User: The target is a putative pterin-4-alpha-carbinolamine dehydratase from Alphaproteobacteria.

Target sequence: MTNNNSVKLKNIEIKKLVSHLNGWTLDQEYKAIIKSFVFKDFEEAFSWMISISSIAEEMNHHPEWKNVYNKVDVLLSTHDVLGLTKKDFLLAKLMDKEFEK

Starting minibinder sequence: MKYSKKQLKDKIEVLREFIEDVDEAIEEGDKEFYSSGEPKEILENFYNMFKRQYELNKEKDKDLKKALKEIEKALKKLS

Here is the predicted structure of the unmutated complex.
């Protein structure tokens, strides 16, 4: 029994939520949202990742991501429901806010 | 561990947008969402985050205090 209280979003809700984000791409199966963040240099990319890691830990909801130099590729999904939840979209918003200096 | 003023402002903004989503779900009767436990869990996570930041600062932040009260009000609606 998995009791994390996540609610899988329906495709119409996902389309609406994605339309309010900037630069996030929805995968074909509506199971993940994806964005690449590009920074001035490695130090800024890594500092941003440190800030996000704190947020992710507080939310108990963590991204799949890869850092190469000044670029961070992010994928957000909720594995427990094999799809997307409000947590994915909240984390996406906070990632964007941290990127906006 | 300690968030900047900008980081706190951004998080409070996201919290308020989420509270609006919860209020809308209740008004529209979306019981699958508002009765699920997910919005309560999310609000509790924000509460704990803001409570820790409020206590870490020697000078108590008025915006954090207000945000904590807003979360308490939203949680009562879900109880």
């Amino acid at each position: 029994m998995t009791n994390n209280n996540s609610v899988k979003l329906k495709n119409i809700e996902i389309k609406k939520l994605v339309s309010h984000l900037n630069g996030w791409t929805l995968d074909q199966e509506y199971k993940a949202i994806i964005k690449s963040f590009v920074f001035k240099d490695f130090e800024e990319a890594f500092s941003w990742m440190i800030s996000i890691s704190s947020i992710a830990e507080e939310m108990n909801h963590h991204p799949e991501w890869k850092n190469v130099y000044n670029k961070v590729d992010v994928l957000l999904s909720t594995h427990d429901v094999l799809g997307l939840t409000k947590k994915d979209f909240l984390l996406a918003k906070l990632m964007d806010k941290e990127f906006e200096k | 561990m300690k968030y900047s003023k900008k980081q706190l402002k951004d998080k409070i903004e996201v919290l308020r947008e989420f509270i609006e989503d919860v209020d809308e779900a209740i008004e529209e009767g979306d019981k699958e969402f508002y009765s699920s436990g997910e919005p309560k869990e999310i609000l509790e996570n924000f509460y704990n985050m803001f409570k820790r930041q409020y206590e870490l600062n020697k000078e108590k932040d008025k915006d954090l205090k207000k945000a904590l009260k807003e979360i308490e009000k939203a949680l009562k609606k879900l109880s």

The structures and binding effects here are model predictions, so experiments might show something different.

How does a binder variant with Y3F and K6Y fare?

Reply: Binder Tyr3 hydrogen-bonds to target Ser54, while binder Lys6 bonds to the target backbone at Lys97 and Glu100 and rests against Lys101. The pair is predicted to diminish binding, so the starting design remains the baseline. The variant has no reliable pose. Losing the hydroxyl or the amine may cost hydrogen bonds, but the two effects cannot be separated.

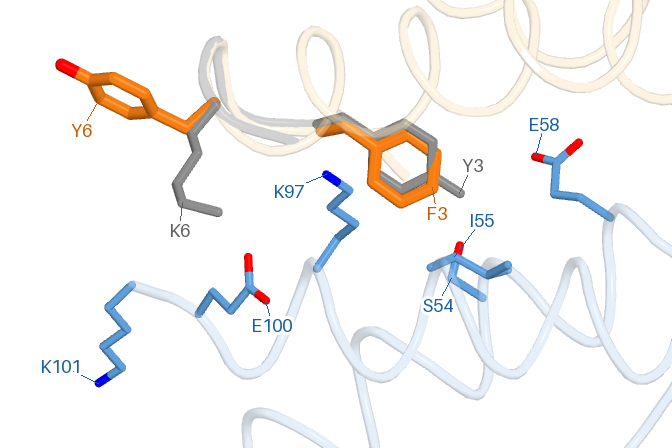
Y3F and K6Y overlaid on the earlier pose, with old side chains gray, new ones orange and target residues, including Ser54 and Lys97, blue. In every panel, a dashed line is a polar contact in that particular model; a bond that most other predictions lack is treated as absent in the text.

User: What about Q7F with E38Q?

Reply: Binder Gln7 hydrogen-bonds to target Glu98. Binder Glu38 lies against a target loop at Asn5 and Ser6, bonding to the backbone of Val7. This variant comes out far behind in the prediction, and its placement is uncertain. Phenylalanine cannot supply glutamine's hydrogen bond, and a neutral amide may hold the loop less well than a carboxylate.

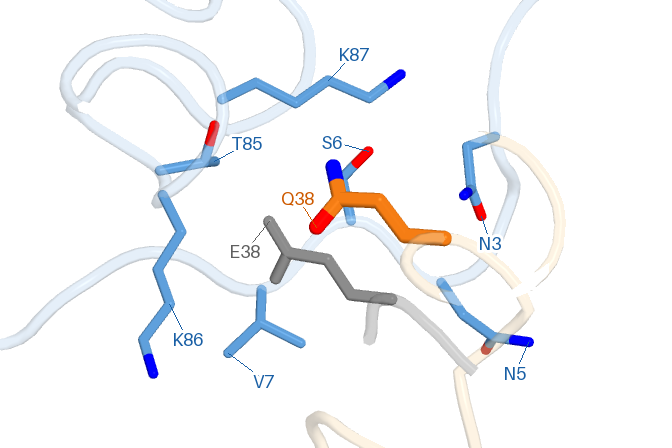
E38Q beside target Asn5, Ser6 and Val7.

User: And Q7R with D10E?

Reply: Both sit in binder helix 1, where Gln7 meets target Glu98 and Asp10 touches target Lys97. Together they are computed to be unfavorable. The new charges look complementary to those neighbors, but without a dependable pose the result is unexplained.

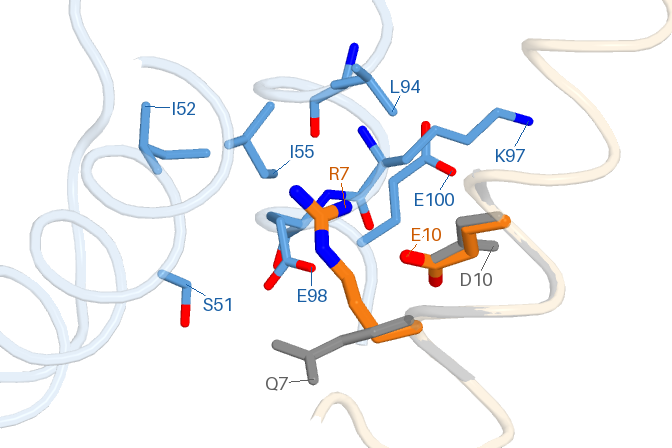
Q7R and D10E overlaid on the earlier pose, near target Lys97 and Glu98.

User: What happens with I42D and M49N?

Reply: In binder helix 3, Ile42 nestles against target Lys87 and Leu90, and Met49 against target Glu58. The combination is predicted to be deleterious. No clear binding arrangement emerges, though shorter, polar side chains plausibly give up nonpolar contact at either site.

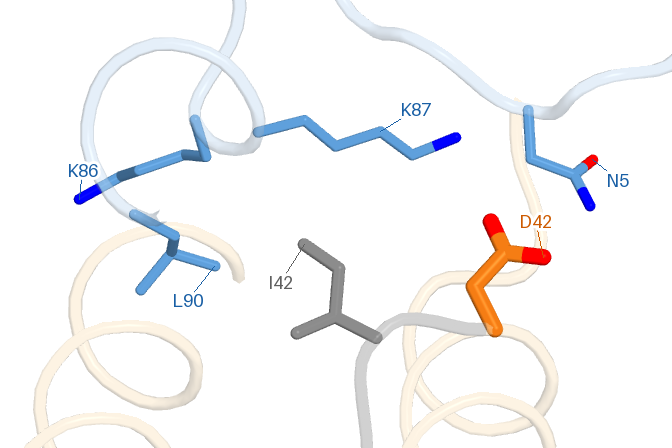
I42D overlaid on the earlier pose, near target Lys87 and Leu90.

User: What does D21E do?

Reply: Asp21, in binder helix 1, forms a salt bridge with target Lys86. The substitution is predicted to boost binding, and this variant becomes the baseline. Glu21 keeps that bridge and also pairs with target Lys93, probably because the extra methylene lets its carboxylate reach both lysines.

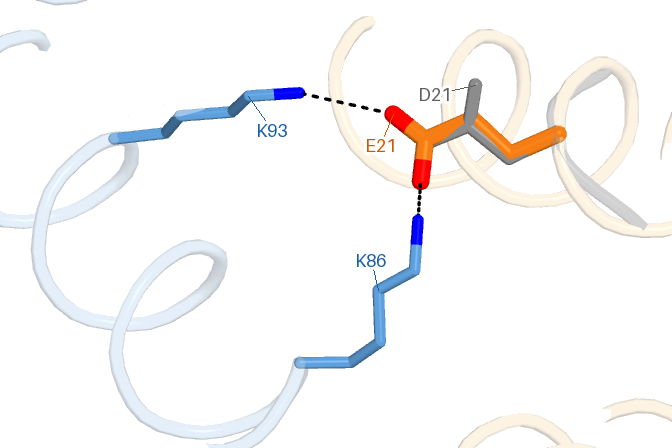
D21E with target Lys86 and Lys93.

User: How about S36G?

Reply: Ser36, in binder helix 2, only grazes target Asn5 and Val7. The variant comes out behind the new baseline in the prediction. Gly36 makes no lasting contact, binder Glu38 trades its contact with target Ser6 for one with Lys86, and binder Asn45 loses target Met59. Glycine may loosen the helix and shift nearby parts of the interface.

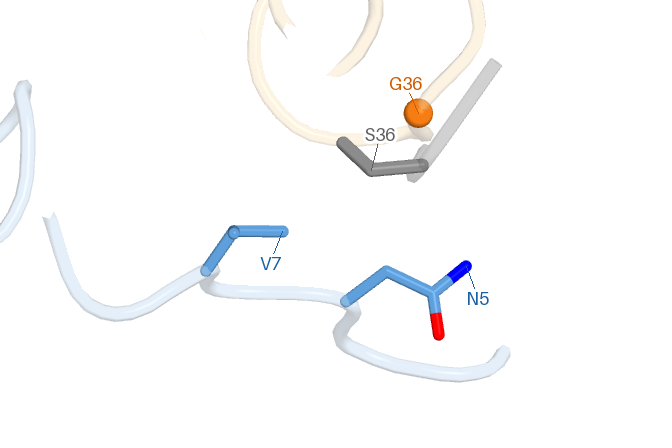
S36G near target Asn5 and Val7.

User: And M49K?

Reply: Binder Met49 lies along target Glu58. Lysine here is predicted to diminish binding sharply, despite the nearby negative charge. There is no trustworthy pose, but this result and the earlier variant containing M49N both fit a need for methionine's nonpolar surface.

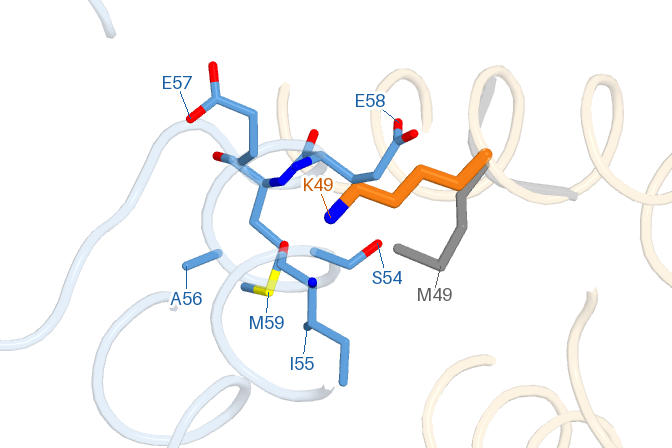
M49K overlaid on the earlier pose, near target Glu58 and Met59.

User: What comes of V14L with E27Y?

Reply: In binder helix 1, Val14 sits against target Leu94 and Lys97, while Glu27 has no consistent partner. The pair is computed to be strongly unfavorable, and the binder cannot be placed with confidence. Leucine might crowd the interface, though the tyrosine could also contribute.

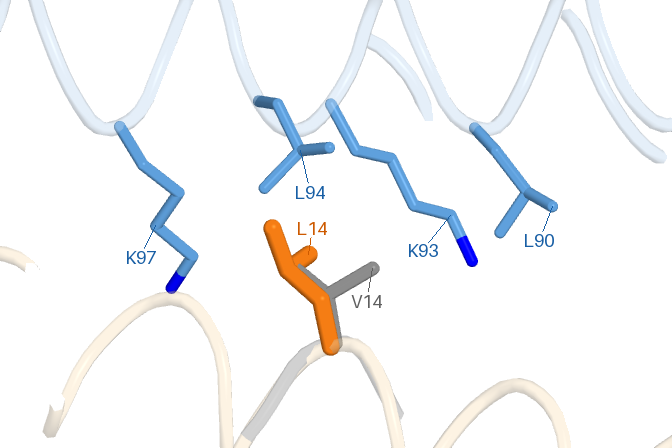
V14L overlaid on the earlier pose, near target Leu94 and Lys97.

User: What about F18Y with K69E?

Reply: Binder Phe18 touches target Leu90, and Lys69, in binder helix 4, makes no regular target contact. The variant is predicted to be deleterious. Tyr18 still meets Leu90, and Glu69 finds no partner. Some contacts appear elsewhere, but binder Gln7 loses its hydrogen bond to target Glu98, and binder Glu32 its salt bridge to target Lys10. These shifts do not reveal which substitution is responsible.

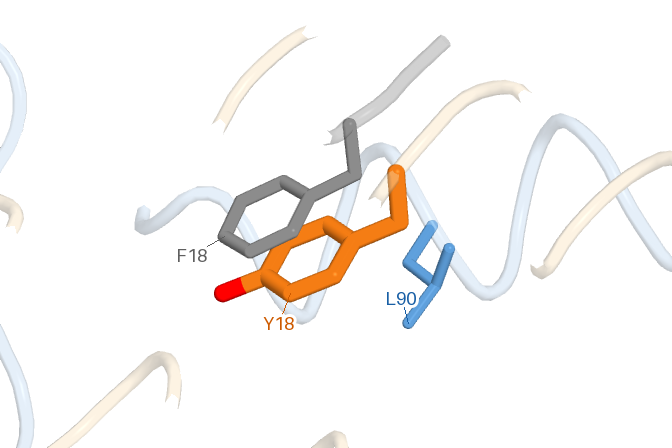
F18Y beside target Leu90.

User: How does Y3E fare?

Reply: Tyr3, in the binder's opening loop, hydrogen-bonds to target Ser54. Glutamate comes out far behind in the prediction, with no settled pose. It removes the ring and would put a negative charge near target Glu58, either of which could be costly.

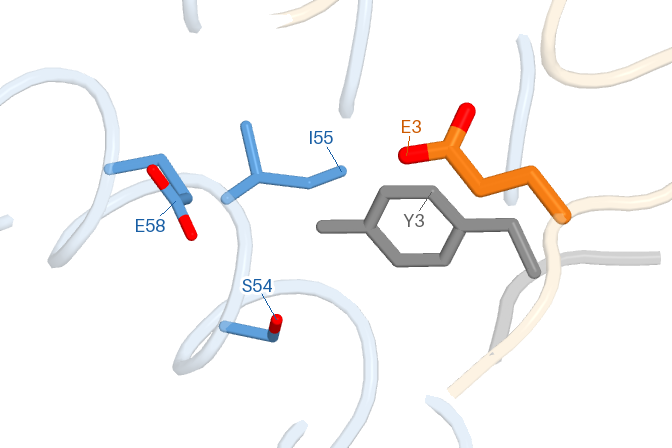
Y3E overlaid on the earlier pose, near target Ser54, Ile55 and Glu58.

User: And K11F with F18Y?

Reply: Along binder helix 1, Lys11 rests on target Ile55 and Phe18 on target Leu90. This pair is predicted to boost binding greatly, and both substitutions join D21E in the baseline. Phe11 contacts target Ile55 and Leu94, while Tyr18 spans target Lys86 and Leu90. Binder Tyr3 also moves its hydrogen bond from target Ser54 to Glu58.

An aromatic ring probably suits the hydrophobic patch at Ile55 and Leu94 better than a charged lysine does. The earlier setback with F18Y and K69E is consistent with that reading, but neither K11F nor F18Y appears alone, so the gain belongs to the pair.

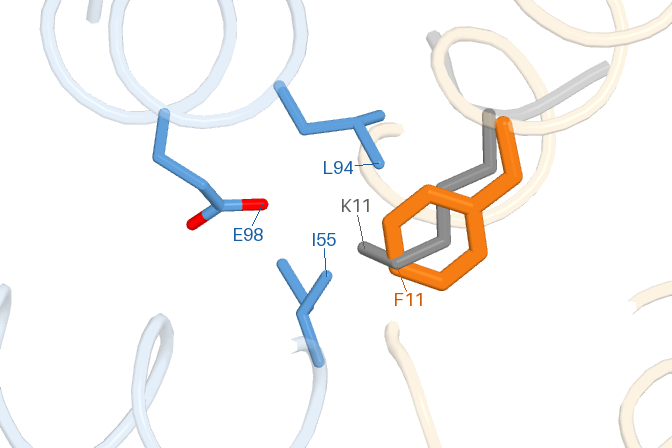
K11F with target Ile55, Leu94 and Glu98.

User: What do M1F and K6R do?

Reply: Binder Met1 touches target Ser54, and binder Lys6 now only brushes target Lys97. The variant is computed to be unfavorable against the updated baseline. Phe1 stays on Ser54 and Arg6 reaches target Lys101, but binder Gln7 no longer nestles against target Glu98. This mix of gains and losses offers no clear cause.

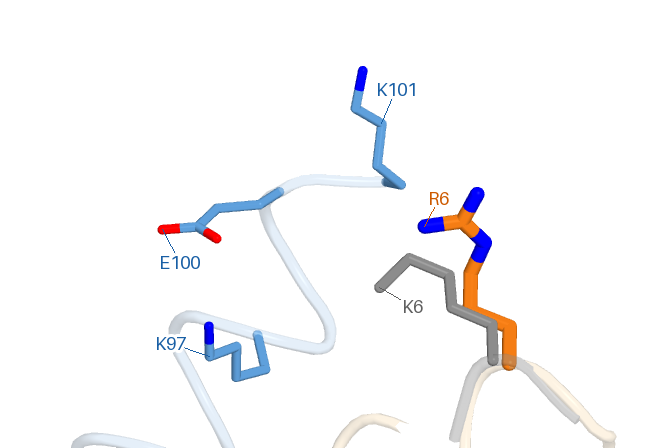
K6R near target Lys97, Glu100 and Lys101.

User: How about E38S?

Reply: Glu38, in binder helix 3, touches target Ser6 and hydrogen-bonds to the backbone of target Val7. Serine is predicted to be strongly deleterious. It still touches Ser6, and its backbone bonds to that of target Asn5, but the Val7 bond disappears. Binder Tyr3 also loses target Glu58. Serine is probably too short to hold the loop as glutamate does, and it lacks the charge.

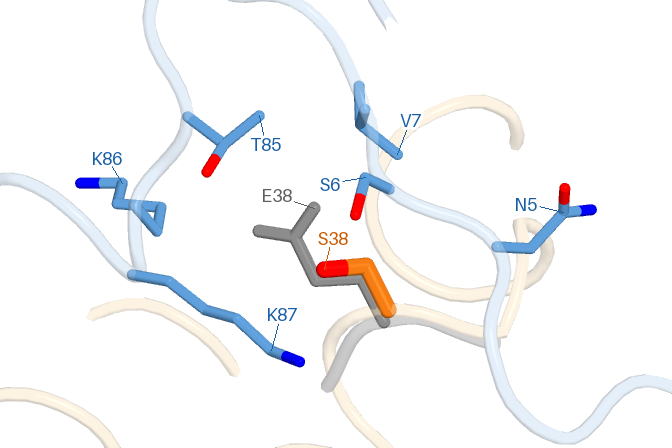
E38S beside target Asn5, Ser6 and Val7.

User: What does V14L do by itself?

Reply: In this baseline, binder Val14 contacts target Leu94. Leucine is predicted to diminish binding substantially. It touches target Lys93, Leu94 and Lys97, yet binder Tyr18 loses its hold on target Lys86 and Leu90. The larger side chain may prop the helix away from the target, which would also fit the earlier variant containing V14L.

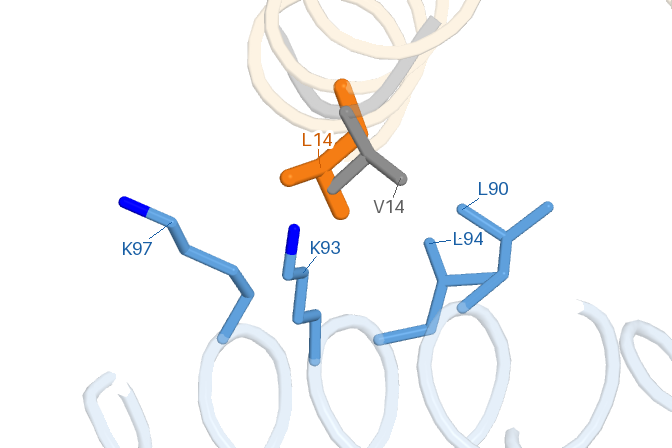
V14L among target Leu90, Lys93, Leu94 and Lys97.

User: And E38D?

Reply: Binder Glu38 reaches target Ser6 and the Val7 backbone. Aspartate is computed to be highly unfavorable. It keeps the charge but has no sustained target contact, and binder Phe33 also loses target Val7. Together with the serine result, this suggests that reach matters. The glutamine variant hints that length alone is insufficient, although it also carries Q7F.

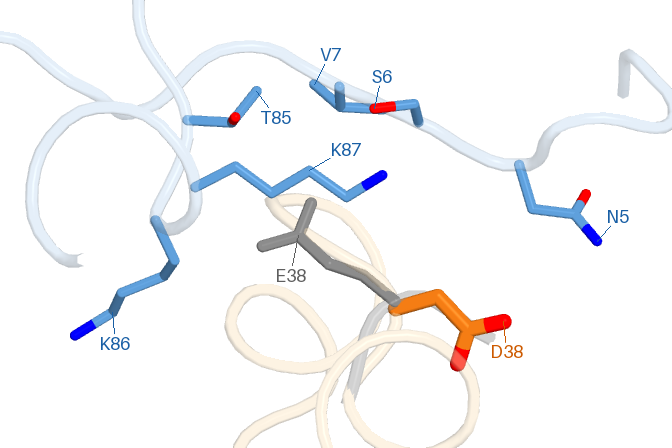
E38D near target Asn5, Ser6 and Val7.

User: What happens with S35A?

Reply: Ser35, in binder helix 2, has no persistent contact with the target. The substitution is predicted to be neutral, and the baseline stays unchanged. Ala35 does not engage the target either, so the hydroxyl seems to matter little.

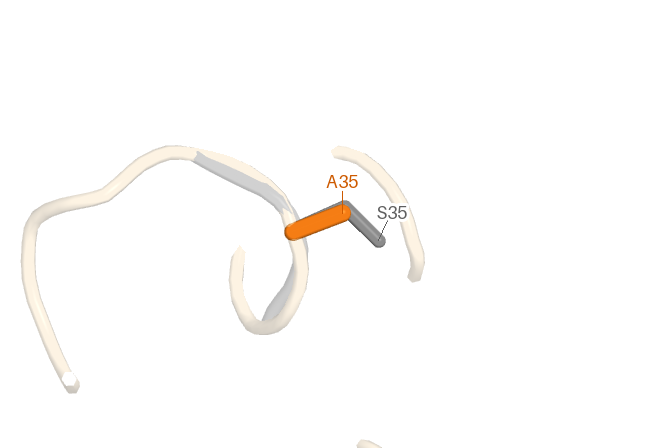
S35A, with no target residue close enough to be drawn.

User: Which design is best overall?

Reply: The one carrying K11F, F18Y and D21E, which comes out far ahead of the start in the prediction and has a confidently modelled interface.

Final sequence: MKYSKKQLKDFIEVLREYIEEVDEAIEEGDKEFYSSGEPKEILENFYNMFKRQYELNKEKDKDLKKALKEIEKALKKLS

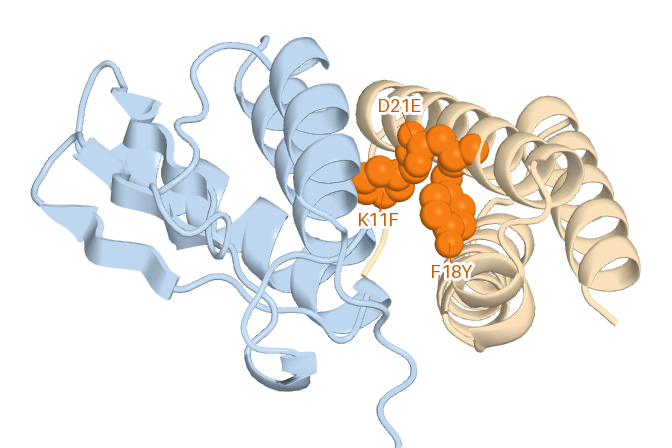
The whole final complex, with the target pale blue, the binder pale orange and side chains that differ from the start as orange spheres.

User: What does this target want from a binder?

Reply: The predictions favor a helix that covers target Ile55, Leu90 and Leu94 with aromatic rings at binder positions 11 and 18 and a compact valine at 14. Acidic side chains border that patch: binder Glu13 and Glu17 pair with target Lys97 and Lys93, respectively, and binder Glu21 is long enough to bridge target Lys86 and Lys93.

They also favor keeping binder Glu38 to reach the target's Val7 backbone, and binder Tyr3 and Met49 against target Glu58. Binder Gln7 and Ile42 supply a hydrogen bond and nonpolar contact, respectively, though the evidence for keeping them comes only from paired substitutions.

On the binder, the predictions argue against extra bulk at 14, a shorter side chain at 38, glutamate at 3, lysine at 49 and glycine at 36.